Client: The target is a phage XkdN-like protein from Oscillospiraceae.

Its sequence is: MNSIQAFLNPIPLEPIQAPVSQRYLDEAGNPILWEFRPISHKENEAINRRCMRRDSKGEHFDLQGYKEGLVAASIVYPDLSDAALQEALGTQGDEVKTMKALLPVMGEFAAAYQAACQVNGLLESPGDLLDEAKNASGRA

The starting binder is: MILKFSFPHEVTDEELREYLELKGARIKGKTVSKIIRVEPSEREEALSDMTTLFIAFGNAWGVDDPNIMDIEELTEEEAEAALN

Predicted structure:
């Protein structure tokens, strides 16, 4: 019998480290690992809201803008809100633009996106997704 | 309220088709859509759920487009027509 205590003592959510770019080196000359954390439901809702567009043909959702927002919100290190960093990059007040300025190579953005998806539980295999969907609706 | 989420994608992978259908999506030609009934206060949660669904299967099957998902509120009549 499972007790309510299991729900009062969850395993802590820890940031993950991931390689993103080979262009930023630590003092030892090794590529710096970037740190990512899961975003909250409230943060996710805020990203969704700012990606909503409305025009004469209806409502449209900017999925690319969402992916960029997810990456920027998930990054703990480097600190995309750091004022000195933003000033140096000309991206004051804009964490998404700061992230994009640091990652001008498409493969670097792709690596950051993969890490952001990993830490937020959005990297399931086709087989796992299919198995989960079959279990929710009954076994095949 | 009745919301229809749709995006252009030609589904050619059999496992993806099965997955989407199990998740309640409809595949018609080059469009994937899902119609859900929610209370007006649940609109933001519904959007978040649909965004998450798209990201998850897009990552799994390598779907890079669309960059846009359309959202439409349907009348009861429009929903019946779309489901039939």
């Amino acid at each position: 019998m499972n007790s309510i205590q299991a729900f009062l003592n969850p395993i802590p959510l820890e940031p993950i480290q991931a390689p993103v770019s080979q262009r930023y080196l630590d003092e030892a000359g090794n590529p710096i690992l970037w740190e990512f954390r899961p975003i909250s439901h409230k943060e996710n809702e805020a990203i969704n809201r700012r990606c909503m567009r409305r025009d004469s043909k209806g409502e449209h959702f900017d999925l690319q803008g969402y992916k960029e927002g997810l990456v920027a919100a998930s990054i703990v290190y480097p600190d995309l809100s750091d004022a000195a960093l933003q000033e140096a990059l000309g991206t004051q007040g804009d964490e998404v633009k700061t992230m994009k300025a640091l990652l001008p190579v498409m493969g670097e953005f792709a690596a950051a996106y993969q890490a952001a998806c990993q830490v937020n539980g959005l990297l399931e295999s086709p087989g796992d997704l299919l198995d989960e969907a079959k279990n929710a609706s009954g076994r095949a | 309220m009745i919301l229809k989420f749709s995006f252009p994608h030609e589904v050619t992978d059999e496992e993806l088709r099965e997955y989407l259908e199990l998740k309640g999506a409809r595949i018609k030609g080059k469009t994937v859509s899902k119609i859900i009934r929610v209370e007006p206060s649940e609109r933001e949660e519904a959007l978040s759920d649909m965004t998450t669904l798209f990201i998850a299967f897009g990552n799994a099957w390598g779907v890079d487009d669309p960059n846009i998902m359309d959202i439409e509120e349907l009348t009861e009549e429009e929903a019946e027509a779309a489901l039939n």

Every structure and outcome here is computed, with nothing measured in a laboratory. What happens in the first trial, with valine in place of the binder's Ile71?

Consultant: The edit is predicted to be neutral, so the starting design stays. In strand 4, valine keeps the contact with target Met52 and the backbone hydrogen bond to target Glu59, but no longer rests against that glutamate. Backbone pairing may matter more here than side-chain length.

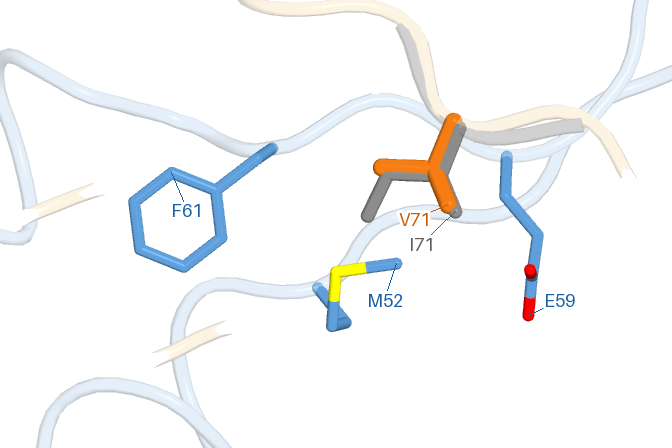
Valine (orange) in place of Ile71 (gray), with target Met52, Glu59 and Phe61 in blue. Dashes in these pictures mark polar contacts in a single prediction; a bond that most other predictions lack is treated as absent in the text.

Client: What about lysine in place of Ala56, in helix 2?

Consultant: It ranks better and is carried forward. Alanine hardly reaches target Leu122 and Leu129, whereas lysine lies against both and forms a salt bridge with target Glu124. A long hydrocarbon stem with a positive tip seems well suited to a greasy patch bordered by an acid.

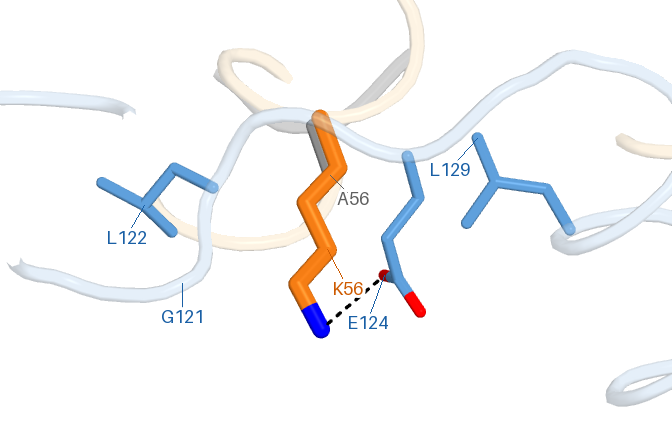
Lysine in place of Ala56, with target Leu122, Glu124 and Leu129.

Client: And glutamate in place of Ile68, in strand 4?

Consultant: The ranking is about the same, and Ile68 stays. Contact with target His60 gives way to a salt bridge with target Arg53, while binder Thr51 loses its hydrogen bond to target Asn48. These changes may roughly cancel.

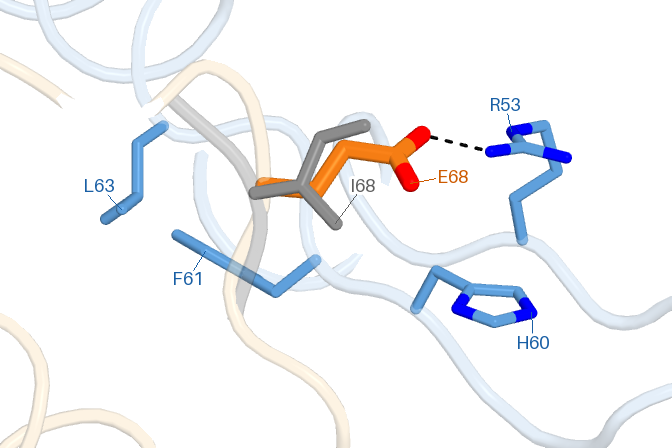
Glutamate in place of Ile68, with target Arg53 and His60.

Client: How does tyrosine in place of Lys23 fare?

Consultant: It is predicted to be tolerated, but is not kept. The ring settles against target Ala133, which the lysine in helix 1 only grazes. So small a partner may offer too little surface to make a difference.

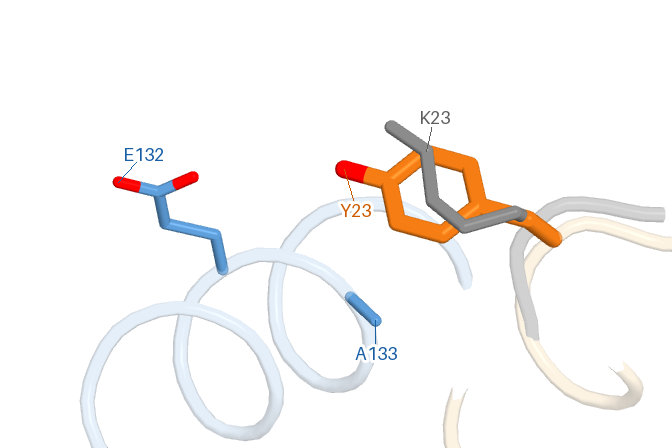
Tyrosine in place of Lys23, with target Glu132 and Ala133.

Client: Next door, what does glutamate in place of Leu22 do?

Consultant: It ranks level with the best design so far, so leucine remains. Glutamate preserves the contacts with target Ala133 and Lys134, adding a hydrogen bond to target Ser137 and a salt bridge to target Arg139. Binder Lys23 gains contact with target Ala133, but binder Thr51 loses its hydrogen bond. Competition from water may limit the value of the new polar links.

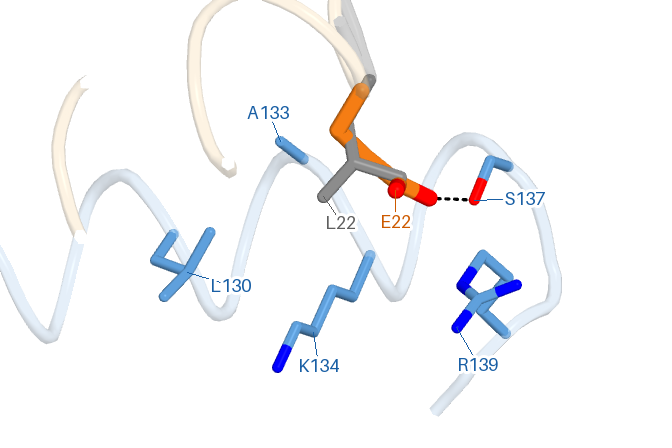
Glutamate in place of Leu22, with target Ala133, Lys134, Ser137 and Arg139.

Client: What about aspartate in place of Asn67, in the loop before strand 4?

Consultant: The prediction is neutral, and the edit is set aside. The backbone hydrogen bond to target Leu63 survives, while the one to target Gln64 goes, though the residues still touch. Binder Asp65 gains a salt bridge with target Lys67, and binder Thr51 again loses its hydrogen bond, perhaps an even trade.

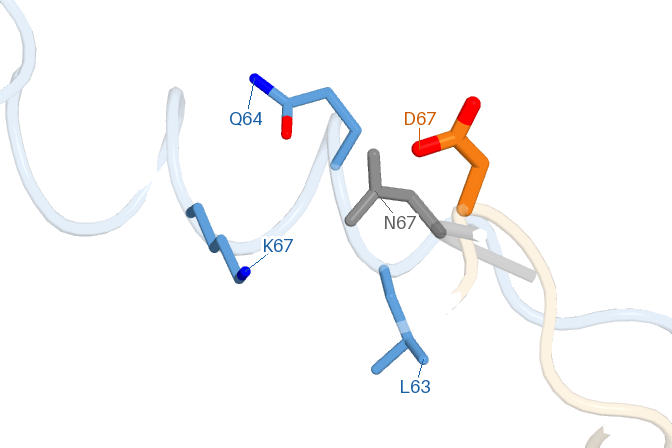
Aspartate in place of Asn67, with target Leu63, Gln64 and Lys67.

Client: Suppose the binder has phenylalanine in place of Ala60 and isoleucine in place of Met69?

Consultant: That is a large predicted loss, and neither edit is kept. In helix 2, alanine touches target Pro126, and the ring also reaches target Ser125 and Leu129. In strand 4, isoleucine retains methionine's contacts with target Phe61 and Leu63. Binder Thr51 loses its hydrogen bond, and binder Ile55 parts from target Lys67. The bulky ring may displace the helix, but this trial cannot separate the two edits.

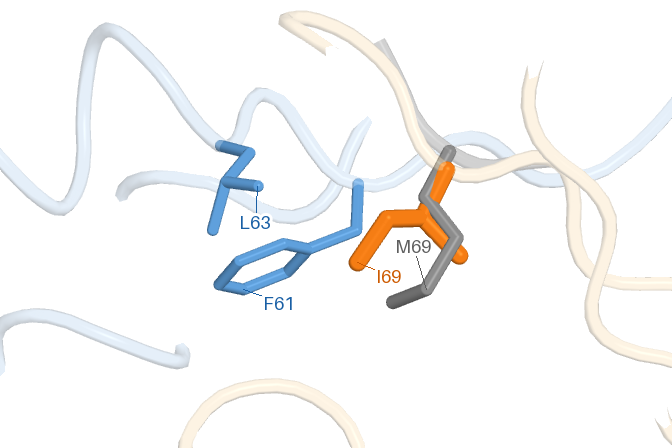
Isoleucine in place of Met69, with target Phe61 and Leu63.

Client: And phenylalanine in place of Leu22, with glutamine in place of Leu47?

Consultant: Together they are predicted to be tolerated, without being adopted. The ring adds target Leu130 and Ser137 to leucine's partners. In helix 2, glutamine still meets target Met52 and Phe61 but leaves target Asn48. Both sites appear accommodating, although opposing effects could be hidden.

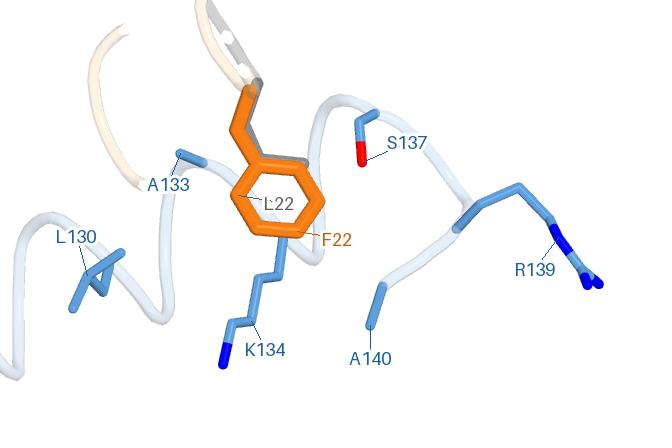
Phenylalanine in place of Leu22, with target Leu130, Ala133, Lys134 and Ser137.

Client: What does leucine in place of Ala60 do alone?

Consultant: It ranks far worse, so alanine stays. Leucine keeps the contact with target Pro126 and reaches target Leu129, while binder Lys56 loses its hold on that same residue. I infer that helix 2 sits too close to the target here to accept a large side chain, even a hydrophobic one.

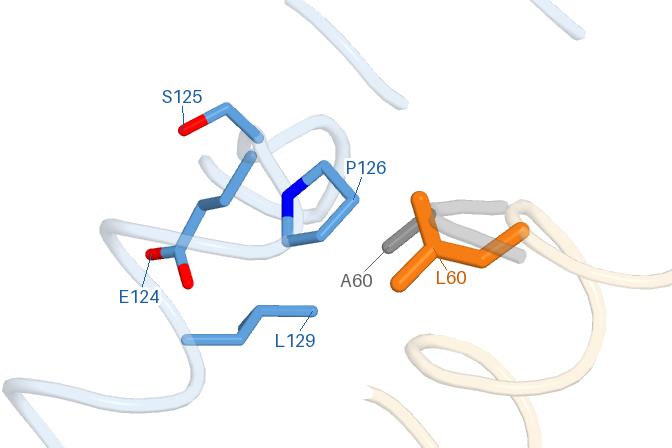
Leucine in place of Ala60, with target Pro126 and Leu129.

Client: How about glutamine in place of Leu22 and leucine in place of Ile55?

Consultant: The pair is predicted to be neutral and is not retained. Glutamine only brushes target Ala133 and Lys134. In helix 2, the new leucine keeps target Tyr66 and Lys67 as partners but loses target Leu122. Binder Asn59 gains a hydrogen bond to target Tyr113, and binder Ile68 slips off target His60. Close contact at position 22 looks dispensable.

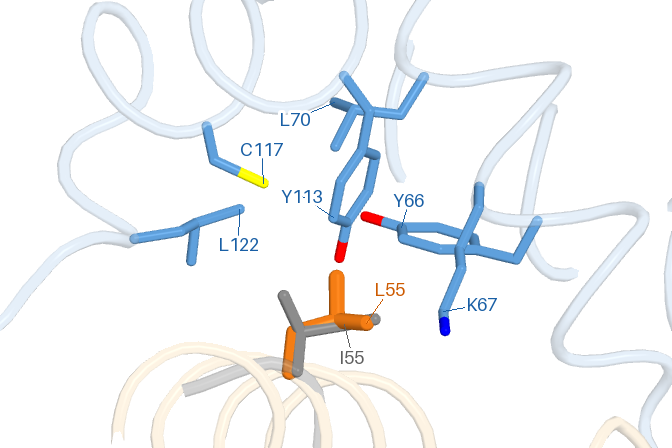
Leucine in place of Ile55, with target Tyr66, Lys67, Tyr113 and Leu122.

Client: What follows from isoleucine in place of Phe54, in helix 2?

Consultant: A predicted gain, and it joins Lys56 in the best design so far. The ring rests on target Leu63, which isoleucine scarcely reaches, so the direct contact does not explain the result.

Elsewhere, binder Pro66 meets target Leu63, binder Lys23 meets target Ala133, and binder Asp65 forms a salt bridge with target Lys67. Binder Arg43 also escapes the like charge of target Arg54. Against that, binder Thr51 loses its hydrogen bond and binder Ile55 leaves target Lys67. The smaller side chain may let the binder settle more comfortably overall.

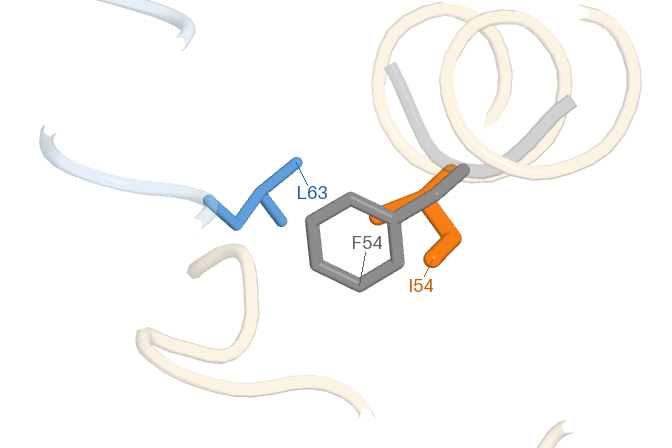
Isoleucine in place of Phe54, with target Leu63.

Client: And phenylalanine in place of Tyr19, plus lysine in place of Arg43?

Consultant: The ranking hardly moves, and neither is carried forward. The helix 1 ring still lies against target Leu129, Leu130 and Ala133, suggesting that its hydroxyl is unnecessary. In helix 2, lysine supplies the same positive charge for the salt bridge with target Glu59.

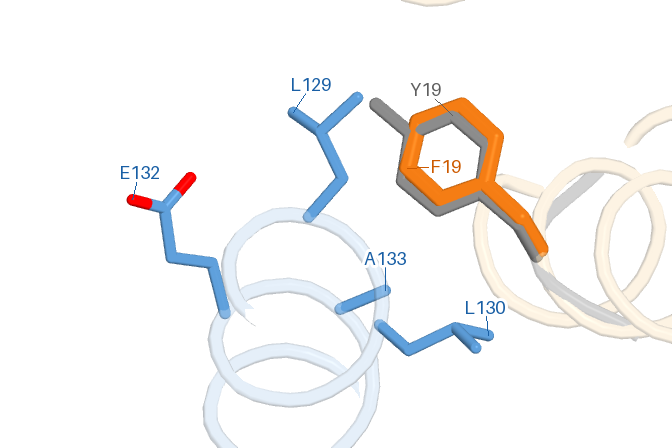
Phenylalanine in place of Tyr19, with target Leu129, Leu130 and Ala133.

Client: What about lysine in place of Glu15, in helix 1?

Consultant: This charge reversal is predicted to be tolerated, though glutamate stays. Either side chain leans on target Leu130, probably through its hydrocarbon portion, which would explain why charge matters little. Binder Trp61 loses contact with target Leu129 at no evident cost.

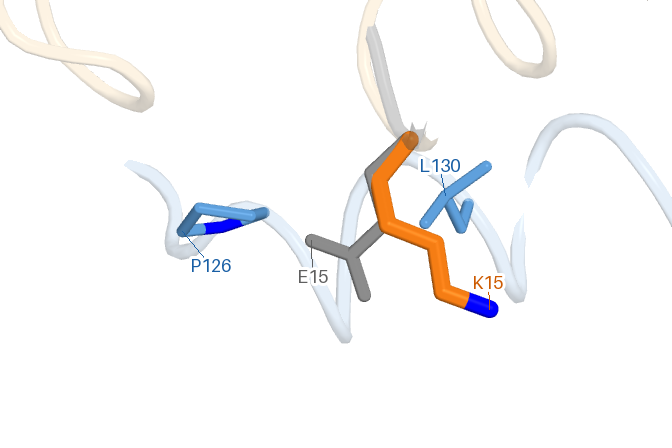
Lysine in place of Glu15, with target Pro126 and Leu130.

Client: How does leucine in place of Ile68 compare?

Consultant: It ranks about the same and is left out. In the best design so far, isoleucine only skims target Arg53, His60, Phe61 and Asp62, while leucine makes firmer contact with that aspartate. Since glutamate is also neutral here, this side chain probably contributes little.

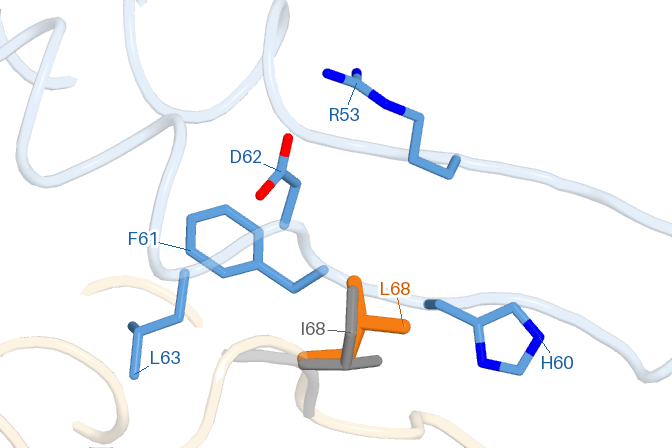
Leucine in place of Ile68, with target Arg53, His60, Phe61 and Asp62.

Client: And aspartate in place of Glu44, together with leucine in place of Ala60?

Consultant: The combination is predicted to be severely damaging and is dropped. In helix 2, aspartate avoids the like charge of target Glu45 but has no lasting target contact. Leucine still touches target Pro126, and binder Glu15, Ile55 and Pro66 gain contacts. However, binder Trp61 leaves target Pro126, binder Lys23 leaves target Ala133, and binder Asn59 loses its hydrogen bond to the backbone of target Leu122. Leucine is the likelier cause, given its large predicted loss alone.

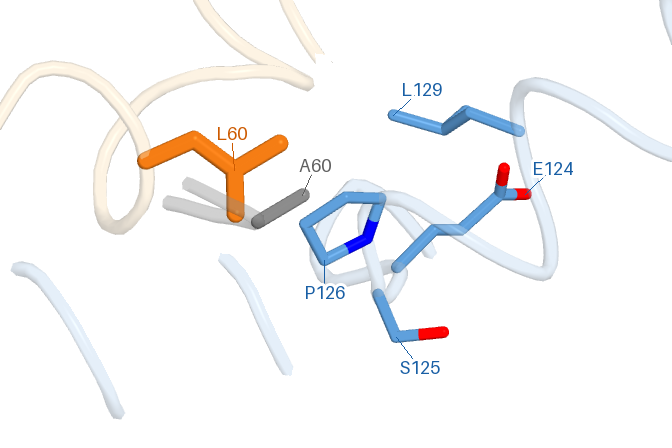
Leucine in place of Ala60, with target Ser125, Pro126 and Leu129.

Client: What about valine in place of Thr51 and isoleucine in place of Pro66?

Consultant: The pair is predicted to be beneficial, and both edits are kept. In helix 2, valine sits against target Phe61 and Tyr66, as threonine does. Threonine's hydrogen bond to target Asn48 is already absent, so a methyl group may suit these rings better than a hydroxyl.

In the loop, proline contacts target Leu63, whereas isoleucine only grazes it and target Lys67, though removing proline could free the backbone. Binder Ile55 regains target Lys67, binder Asp65 loses its salt bridge, and binder Leu47 leaves target Asn48. Neither edit can take the credit alone.

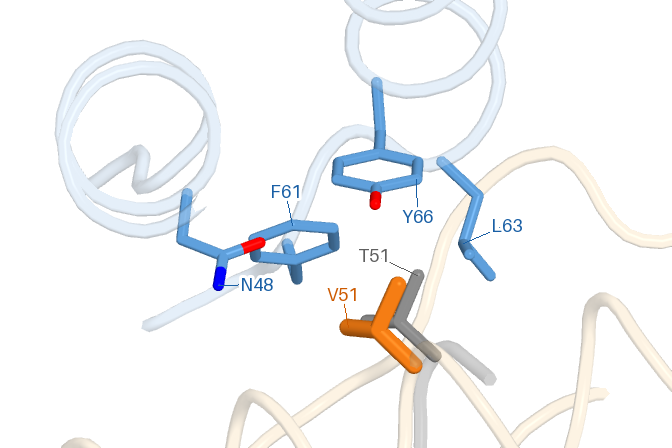
Valine in place of Thr51, with target Asn48, Phe61 and Tyr66.

Client: What happens with valine in place of Ile66?

Consultant: It is predicted to be neutral, so isoleucine remains. Both make only glancing contact with target Leu63 and Lys67, which suggests that the extra carbon does little in this loop.

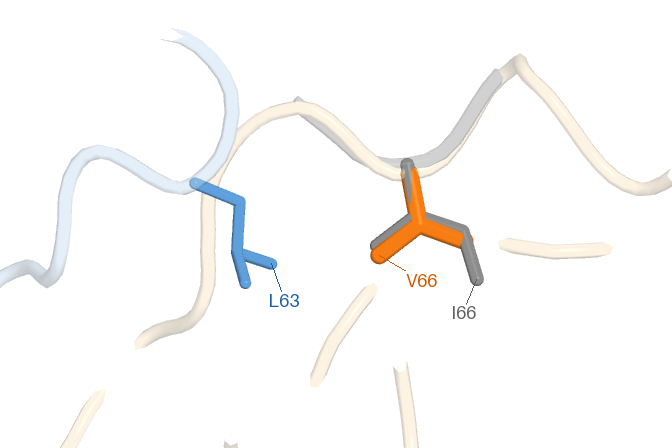
Valine in place of Ile66, with target Leu63.

Client: And isoleucine in place of Val51?

Consultant: There is no clear predicted gain or loss, and valine stays. Isoleucine meets the same target rings, Phe61 and Tyr66, while binder Lys23 gains a salt bridge with target Glu132. The site seems to have room for either branched hydrophobic residue.

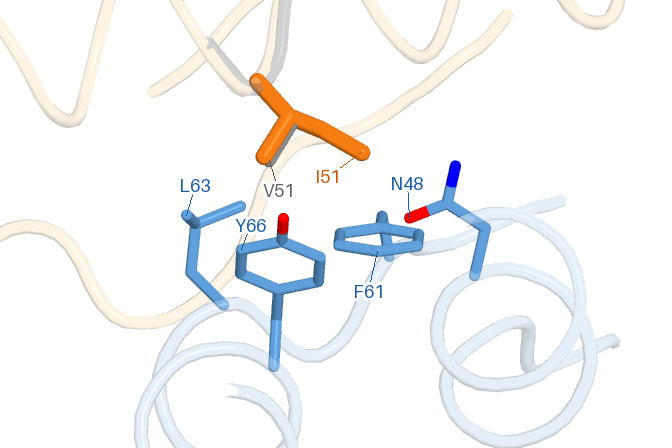
Isoleucine in place of Val51, with target Phe61 and Tyr66.

Client: Which design is best overall?

Consultant: The one carrying Val51, Ile54, Lys56 and Ile66. It ranks far better than the start, and its interface is predicted with confidence.

Its sequence is: MILKFSFPHEVTDEELREYLELKGARIKGKTVSKIIRVEPSEREEALSDMVTLIIKFGNAWGVDDINIMDIEELTEEEAEAALN

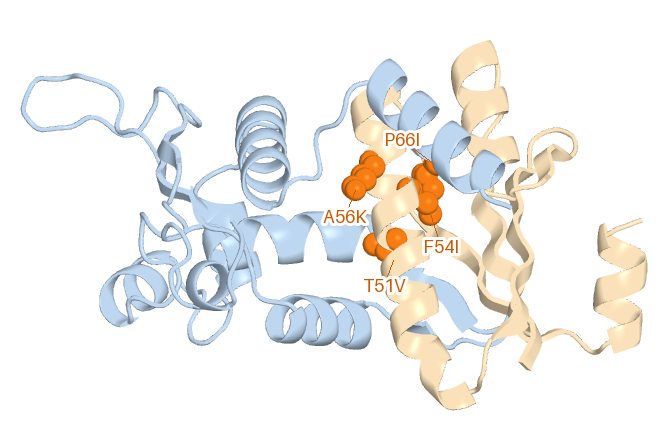
The final complex, with the target pale blue, the binder pale orange and side chains that differ from the start as orange spheres.

Client: So what does this target want from a binder?

Consultant: The predictions favor a largely hydrophobic face on helix 2. Binder Leu47, Val51 and Ile55 together cover target Met52, Phe61, Tyr66 and Leu122, and isoleucine is preferred to phenylalanine at binder position 54. At position 56, they favor a long, positive side chain that spans target Leu122 and Leu129 and pairs with target Glu124.

Binder Tyr19 and Trp61 lay aromatic rings on target Leu129 and Leu130, while binder residues 67, 69 and 71 pair their backbones with the target strand. Binder Glu18, Arg43 and Glu44 form salt bridges with target Lys134, Glu59 and Arg49, respectively, although no trial isolates their worth. Binder positions 15, 22, 23 and 68 look permissive, and extra contacts there bring no predicted gain.

The thing to avoid is bulk at binder position 60. Every variant with leucine or phenylalanine there ranks far worse, so the predictions favor a small alanine against target Pro126.